# Design review: an antibody Fv against a biotin/lipoyl-binding protein

The target is a biotin/lipoyl-binding protein from Bacillota, possibly a single domain of it: MIEVAAPRSGKIREIMVGVGDGVRHNQELLIIESPELSTLILAPETGVVERLYVTEGEQVKTGQLLAWIGISR

The starting binder is an antibody Fv: VH: EVQLQQSGAELVKPGASVKLSCTASGFTSTSLIMHWVKQRPEQGLEWIGRINIDKGRIKYDPKFQGKATITADTSSNTAYLQLSSLTSEDTAVYYCARQVLALYWGQGTTLTVSS VL: DIVLTQSQKFMSTSVGDRVSVTCKASQNVSNLFAWYQQKPGQSPKALIYSVSIRHSGVPDRFTGSGSGTDFTLTISNVQSEDLAEYFCQQSGSLPSTFGGGTKLEIK

Here is the predicted structure of the unmutated complex.
Amino acid sequence: MIEVAAPRSGKIREIMVGVGDGVRHNQELLIIESPELSTLILAPETGVVERLYVTEGEQVKTGQLLAWIGISR
Amino acid sequence: EVQLQQSGAELVKPGASVKLSCTASGFTSTSLIMHWVKQRPEQGLEWIGRINIDKGRIKYDPKFQGKATITADTSSNTAYLQLSSLTSEDTAVYYCARQVLALYWGQGTTLTVSS
Amino acid sequence: DIVLTQSQKFMSTSVGDRVSVTCKASQNVSNLFAWYQQKPGQSPKALIYSVSIRHSGVPDRFTGSGSGTDFTLTISNVQSEDLAEYFCQQSGSLPSTFGGGTKLEIK
């Protein structure tokens, strides 16, 4: 299990994946929008999206858990 | 394999409307974000907007609000771009593109608006 | 809107050369920055996303770099099949915008 946390605060602008999706290392997961800079969140490793804790439009804080990526076969 | 098939070329008169389509097939990903882009030789590439086909969320470039209407049919994995009140400025190639590791583009649809 | 300027509209080079295509943004952009290749008569193809990550199947000779407002696509060991127009794109601020393109000619 690999946790994906918000590297900065902002609003979830887009989520490109859903629970159950296979993802590759560096695959685009979601975008956090902030007044100064939007941030693209990439998959840290190849795996499966096991959980998704946020929805589009949700405000998040630095360190907030966004998703879990499971290493499965 | 994933394929994006766009509707055929259109020749229309000024003032009319047209509805272009883009159908995704062969995909296994749950990523359902489709973009529309206009290309003209001298004005280059212009982002029109995008739709999350699964959730129906749409975003437009304000310049295209009132001109373009993006819709989708989830049962057929098809996105649509409707252009209204056509003028010669709407003559262009229109691409759909799927959001998967940046954009994966369809073949384009040529729209000619002839006065 | 963020304007992306590719100041080099045309570039001419030879097979084996190294070329750099530049893209300057009117304000700071995020890592939501991509490069596309469009060969004559074809639709665009993704080359680079997230500033520097090569899309699947893209040769190692294509590299992306930059940050803030200044971005570069570098093609080393240019091949004859690299004859194309190259576009940058930002999606950090909506509406998403593209650079005006750089046409690469191979002598």

The site combines a charged strand region (Arg13, Glu14), exposed hydrophobic side chains (Met16, Ile31, Leu40), the loop around Asn26 and Glu28, and a stretch from Leu37 to Leu40. At the start, heavy-chain Arg50 and Arg57 form salt bridges with target Glu14 and Glu56, while CDR-H3 reaches Gln27 and Glu28. The light chain covers target Arg13, Asn26 and Leu37 to Leu40.

All structures and binding effects here are computed predictions, not measurements. Numbering runs sequentially along each chain. Each mutant is built on and compared with the reference, the best design up to that point.

## 1. Heavy-chain N52M

Asn52, in CDR-H2, only grazes target Glu56. Following N52M, the complex is predicted to be less stable, and the starting design remains the reference.

The mutant cannot be placed reliably on the target, so its contacts are unknown. A hydrophobic methionine may be a poor match for this acidic patch.

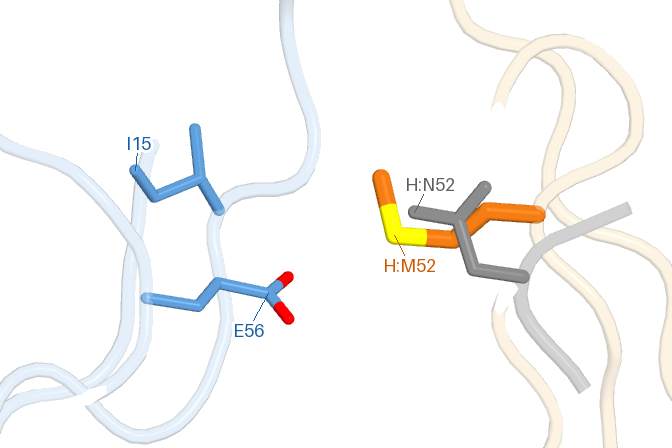
Heavy-chain N52M near target Ile15 and Glu56, with the old side chain gray, the new one orange and target residues blue. Throughout, dashed lines are the polar contacts of just the one model drawn; only those that persist from model to model count as bonds in the text.

## 2. Heavy-chain Q99D

Gln99, in CDR-H3, hydrogen-bonds to target Glu28. With Q99D, the binder's modelled hold on the target is tighter, and this mutant becomes the reference.

Asp99 lies against Glu28, a pairing of like charges that does not explain the gain. The benefit may come from its neighbours: heavy-chain Val100 now meets target Met16 and bonds to Glu28 through its backbone. Heavy-chain Lys55 also reaches Glu56, while Leu101 leaves Gln27. The shorter side chain plausibly lets the loop settle differently.

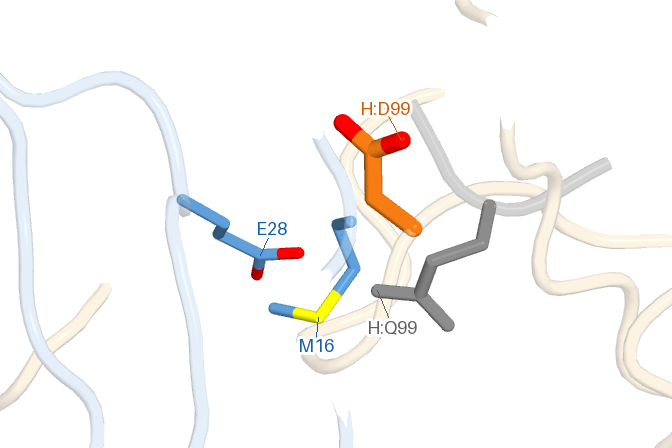
Heavy-chain Q99D with target Met16 and Glu28.

## 3. Light-chain I53R

Ile53, in CDR-L2, rests against target Asn26. I53R is predicted to destabilize the complex greatly, and is dropped.

Arg53 makes only glancing contact with target Asn26 and Leu42. It probably gives up a compact packing surface without finding a partner for its charge.

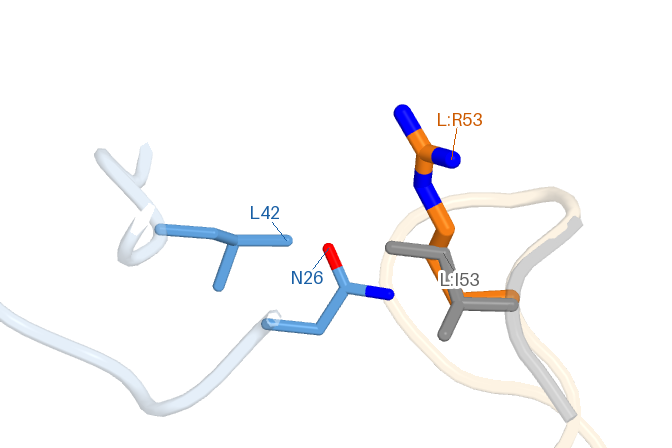
Light-chain I53R with target Asn26 and Leu42.

## 4. Heavy-chain V100Y + L101I and light-chain Y49R

In CDR-H3, Val100 contacts target Met16, Glu28 and Ile31, Leu101 contacts Leu40, and both bond to Glu28 through their backbones. Light-chain Tyr49, a framework residue, hydrogen-bonds to the backbone of target Asn26. Predicted binding after these changes is far worse than that of the reference, which stands.

No dependable pose emerges. Several central contacts are put at risk together, so no single change can be blamed.

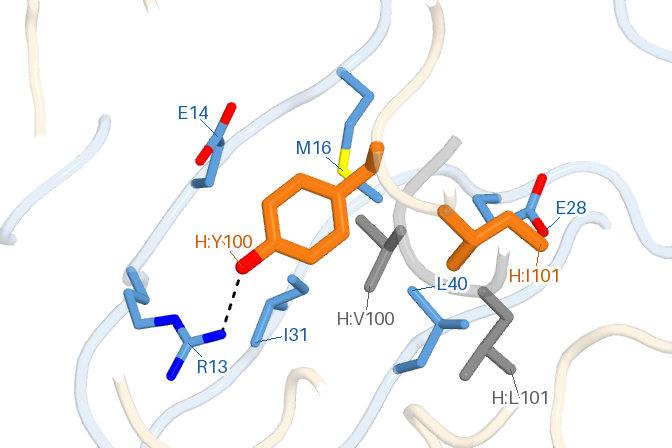
Heavy-chain V100Y + L101I with target Arg13, Glu14, Met16, Glu28, Ile31 and Leu40.

## 5. Heavy-chain Y104E

Tyr104, at the end of CDR-H3, has no lasting contact with the target. The Y104E mutant's computed binding is judged much worse than the reference's, and it is set aside.

Its position on the target is uncertain, and no lost contact accounts for the result. The aromatic ring may support the loop, or another negative charge may be unwelcome near a largely acidic site.

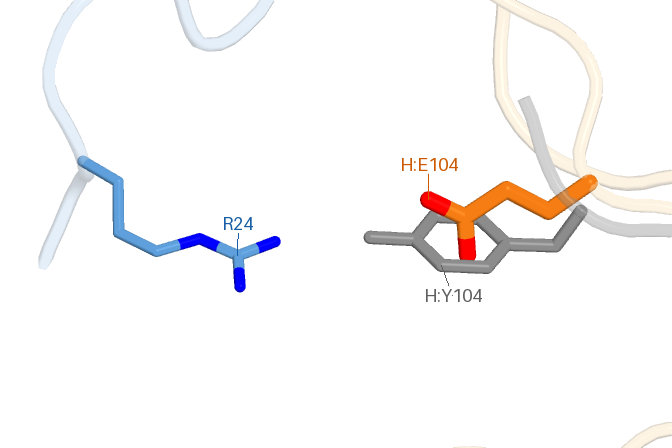
Heavy-chain Y104E, overlaid on the reference pose, with target Arg24.

## 6. Heavy-chain S31M and light-chain L32W

Heavy-chain Ser31, in CDR-H1, touches target Met16. Light-chain Leu32, in CDR-L1, lies across Ser38, Thr39 and Leu40. Computed against the reference, the pair is strongly negative for binding, and neither change is kept.

The prediction settles on no clear arrangement. Tryptophan could be too bulky for the space leucine fills, but its effect cannot be separated from that of the methionine.

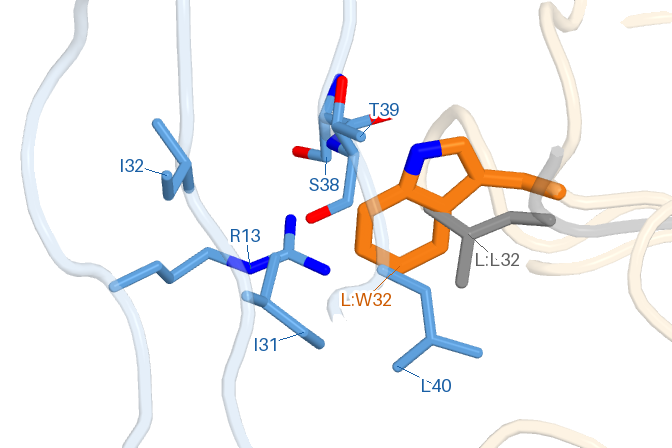
Light-chain L32W, overlaid on the reference pose, with target Arg13, Ile31, Ile32, Ser38, Thr39 and Leu40.

## 7. Heavy-chain V100N

Val100 sits against target Met16, Glu28 and Ile31, with a backbone hydrogen bond to Glu28. Following V100N, the modelled complex is about equally stable, so valine stays.

Asn100 keeps the backbone bond and the Ile31 contact, and trades packing against Met16 and Glu28 for a hydrogen bond to Glu14. CDR-H1 gains bonds to target Asp21 and Ile15, while heavy-chain Lys55 loses Ile15 and Glu56. These exchanges seem to cancel.

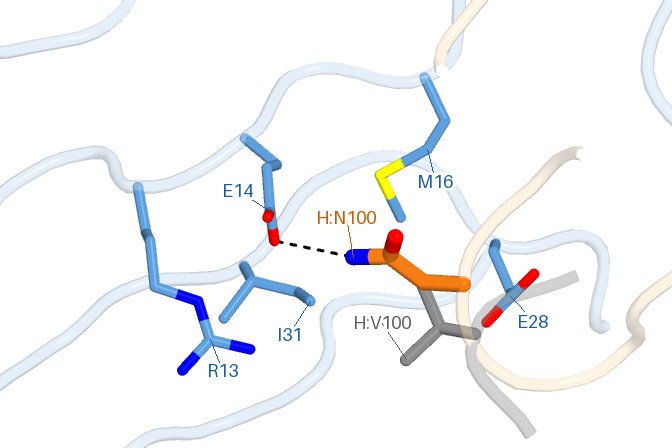
Heavy-chain V100N with target Arg13, Glu14, Met16, Glu28 and Ile31.

## 8. Light-chain G92N

In the reference, Gly92 of CDR-L3 only brushes target Ser38. The predicted effect of G92N is a tighter hold on the target, and the change is carried forward.

The Asn92 backbone hydrogen-bonds to target Arg13 and Ser38, and the residue also bonds to the Ser38 backbone. Heavy-chain Arg57 gains a salt bridge with Glu14. A small amide suits an exposed main chain, and probably helps secure the loop here.

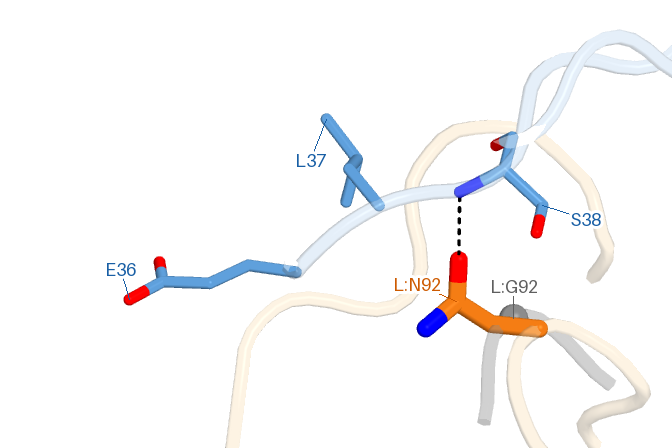
Light-chain G92N with target Glu36, Leu37 and Ser38.

## 9. Heavy-chain S31N and light-chain L94Y

Heavy-chain Ser31 touches target Met16, while light-chain Leu94, in CDR-L3, has no steady partner in the reference. Together the changes are predicted to stabilize the complex, giving a new reference.

Asn31 keeps the Met16 contact, adds a backbone-to-backbone hydrogen bond with it, and bonds to Glu28. Tyr94 lies against target Arg13, a favourable partner for an aromatic ring. Heavy-chain Ile33 loses Met16. Either change, or both, could supply the gain.

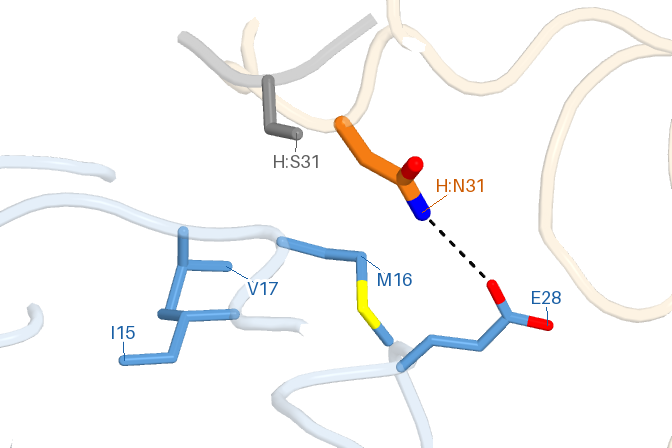
Heavy-chain S31N with target Ile15, Met16, Val17 and Glu28.

## 10. Light-chain N31E

Asn31, in CDR-L1, contacts target Leu40 and hydrogen-bonds to its backbone. Modelled binding after N31E falls far below that of the reference, so asparagine stays.

Glu31 merely skims target Ser38, Thr39 and Leu40, and the hydrogen bond is gone. Light-chain Asn28 and Leu32 also lose Leu37 and Thr39, respectively. The longer, charged side chain apparently cannot reproduce the amide's fit against the main chain.

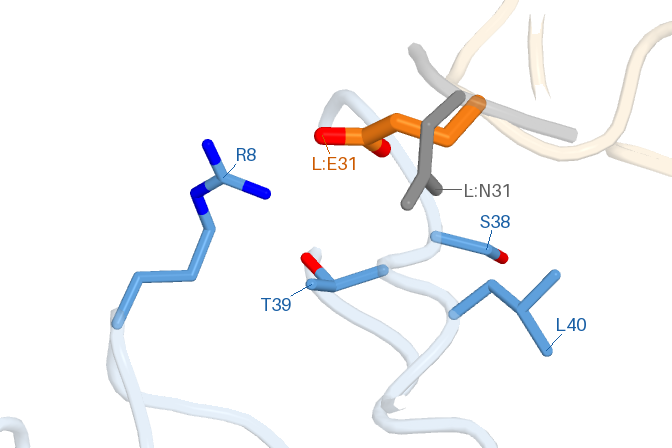
Light-chain N31E with target Arg8, Ser38, Thr39 and Leu40.

## 11. Light-chain V51I

Val51, in CDR-L2, makes no regular contact with the target. Set against the reference, V51I is judged equivalent in predicted binding and is not adopted.

Ile51 also stays clear of the target, as might be expected of a conservative swap outside the interface. A backbone bond from heavy-chain Thr30 to target Asp21 disappears without evident cost.

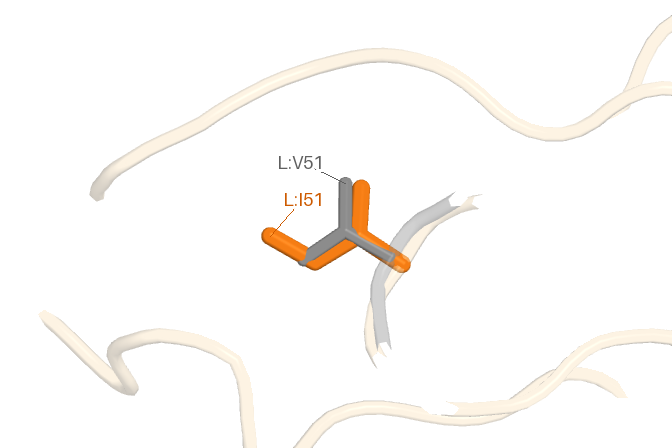
Light-chain V51I, with no target residue close enough to draw.

## 12. Light-chain N92L

Asn92 hydrogen-bonds to target Arg13 and Ser38, including the Ser38 backbone. The computed outcome of N92L is strongly negative for binding, and the reference is unchanged.

Leu92 retains the backbone bond to Arg13 but only leans on Ser38. Light-chain Asn28 loses Leu37, and heavy-chain Ile33 and Asn52 lose Glu14. Leucine is close to asparagine in size, which suggests that polarity matters: it adds bulk beside Ser38 with no side-chain hydrogen bonding in return.

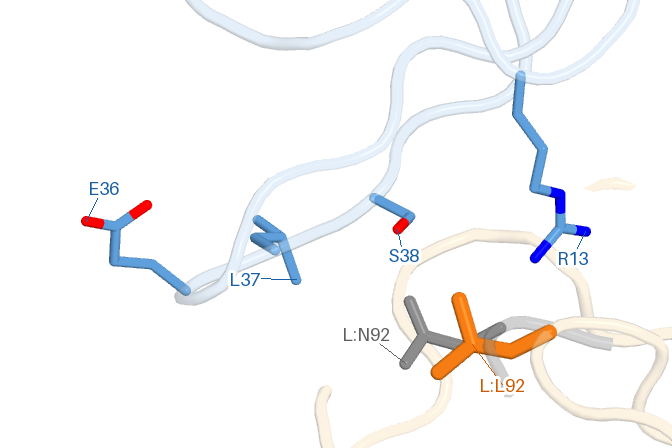
Light-chain N92L with target Arg13, Glu36, Leu37 and Ser38.

## 13. Heavy-chain N52K + G56N + V100Y

In CDR-H2, Asn52 now hydrogen-bonds to target Glu14, and Gly56 has no stable contact. Val100 touches Met16, Glu28 and Ile31. Following these changes, the predicted complex is about as stable as before, and none is retained.

Lys52 forms salt bridges with Glu14 and Glu56 and bonds to the Ile15 backbone. However, heavy-chain Lys55 loses Glu56 and Ile15, so one lysine may simply replace the other. Asn56 finds no partner, and heavy-chain Asn31 gains a bond to the Val17 backbone.

Tyr100 keeps the backbone bond to Glu28, lies against Glu14, Met16 and Ile31, and hydrogen-bonds to Arg13. Tyrosine can fit here in this setting, so it need not be the cause of the loss in mutant 4.

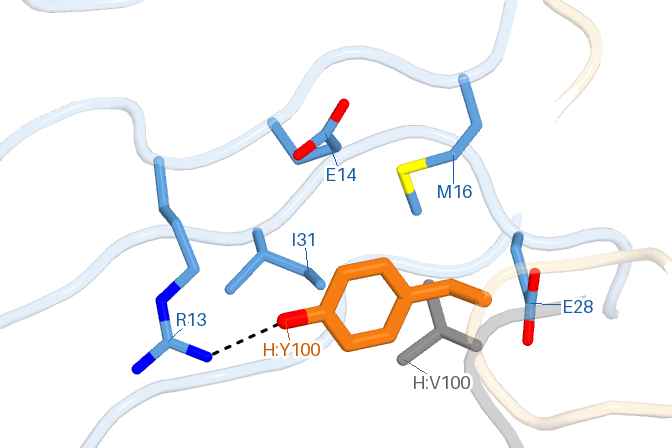
Heavy-chain V100Y with target Arg13, Glu14, Met16, Glu28 and Ile31.

## 14. Heavy-chain T28N + A102L and light-chain I53V

Heavy-chain Thr28 (CDR-H1) and Ala102 (CDR-H3) have no consistent target contact in the reference, while light-chain Ile53 rests on Asn26. With these changes the modelled hold is tighter, and the mutant becomes the reference.

Asn28 and Leu102 remain off the target, and Val53 keeps the Asn26 contact. The clearest difference is heavy-chain Phe27, which now lies along target Gly22, Val23 and Arg24. Heavy-chain Ile33 and Asn52 lose Glu14, and Lys55 loses Ile15. The gain may be indirect, through a shift of CDR-H1, but no one change can be credited.

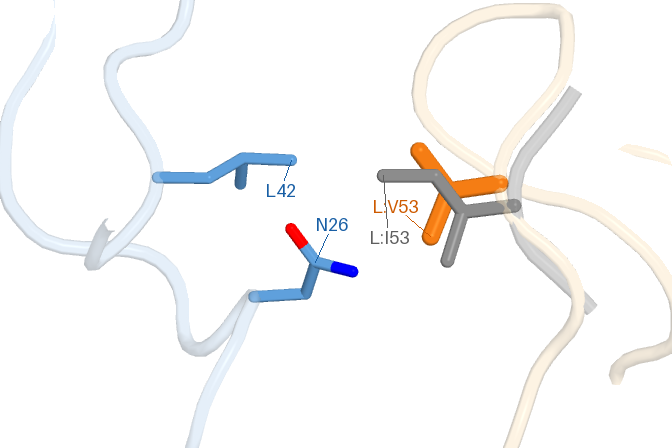
Light-chain I53V with target Asn26 and Leu42.

## 15. Heavy-chain S29G and light-chain V53I

Heavy-chain Ser29, in CDR-H1, hydrogen-bonds to the backbone of target Met16, and light-chain Val53 touches Asn26. The pair is predicted to leave the complex's stability essentially unchanged, so the reference stands.

Gly29 loses that bond and only grazes Asp21, and heavy-chain Phe27 leaves Gly22 to Arg24. In apparent compensation, heavy-chain Ile33, Lys55 and Arg57 engage Met16, Glu56 and Glu14, respectively. Ile53 meets Asn26 as valine does, suggesting that either suits this position.

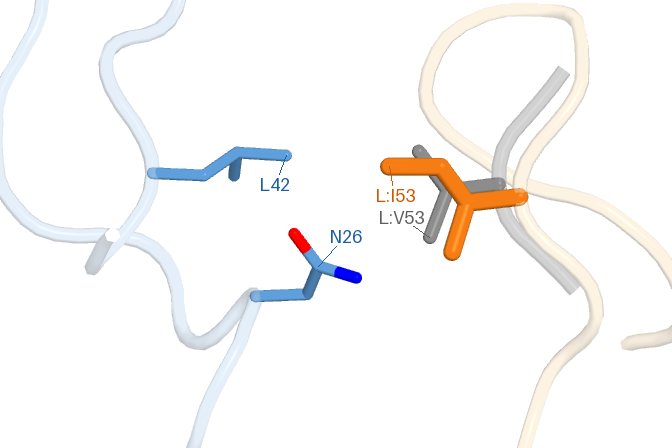
Light-chain V53I with target Asn26 and Leu42.

## 16. Light-chain N31R

Asn31 lies against target Thr39 and Leu40 and hydrogen-bonds to the Leu40 backbone. Predicted binding after N31R is far worse than that of the reference, and the change is discarded.

Arg31 loses these contacts and scarcely reaches Ser38. Since glutamate also fares badly, the likely problem is the loss of a short, neutral amide, whatever the sign of the charge.

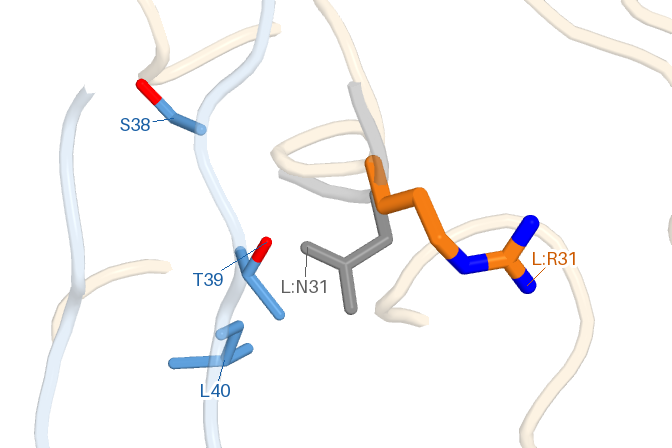
Light-chain N31R with target Ser38, Thr39 and Leu40.

## The resulting design

The best design overall is mutant 14: VH: EVQLQQSGAELVKPGASVKLSCTASGFNSTNLIMHWVKQRPEQGLEWIGRINIDKGRIKYDPKFQGKATITADTSSNTAYLQLSSLTSEDTAVYYCARDVLLLYWGQGTTLTVSS VL: DIVLTQSQKFMSTSVGDRVSVTCKASQNVSNLFAWYQQKPGQSPKALIYSVSVRHSGVPDRFTGSGSGTDFTLTISNVQSEDLAEYFCQQSNSYPSTFGGGTKLEIK

It carries heavy-chain T28N + S31N + Q99D + A102L and light-chain I53V + G92N + L94Y. Its predicted binding is far better than that of the start, and its interface is modelled with confidence. Some contacts do not persist: heavy-chain Asn31 keeps only its packing against Met16, light-chain Asn92 keeps only its backbone bond to Arg13, and light-chain Tyr94 has no steady target contact.

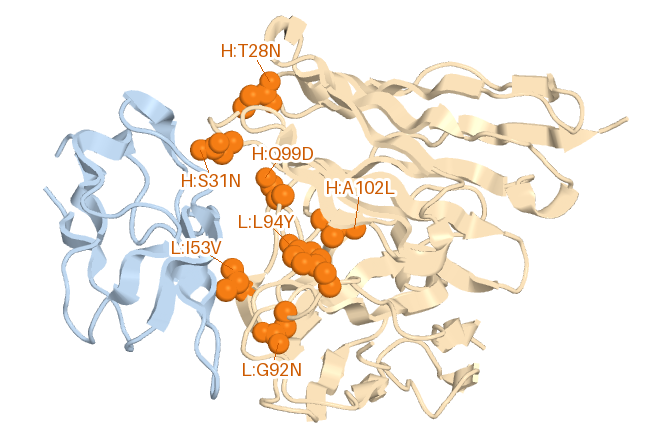
The final complex, with the target pale blue, the binder pale orange and side chains that differ from the start as orange spheres.

## What this target wants

The predictions favor short, neutral amides facing the target's main chain from Ser38 to Leu40. Light-chain Asn31 and Asn92 have the best support from single changes. Around them, light-chain Leu32 covers target Ile31 and Leu40, Tyr49 bonds to the Asn26 backbone, and a compact hydrophobic residue, valine or isoleucine, suits position 53.

In the heavy chain, the models favor Asp99 despite its like charge, with the backbones of positions 100 and 101 bonded to target Glu28. The side chain at 100 appears adaptable while that bond and the Ile31 contact survive. Basic residues at 50, 55 and 57 pair with target Glu14 and Glu56, and a further lysine shows no net gain in the combination tried. CDR-H1 completes the interface along Met16 and Asp21 to Arg24.

The predictions argue against long charged side chains at light-chain 31, arginine at light-chain 53, leucine at light-chain 92, methionine at heavy-chain 52 and glutamate in place of heavy-chain Tyr104. Light-chain L32W and Y49R and heavy-chain S31M and L101I deserve caution, though each is seen only in combination.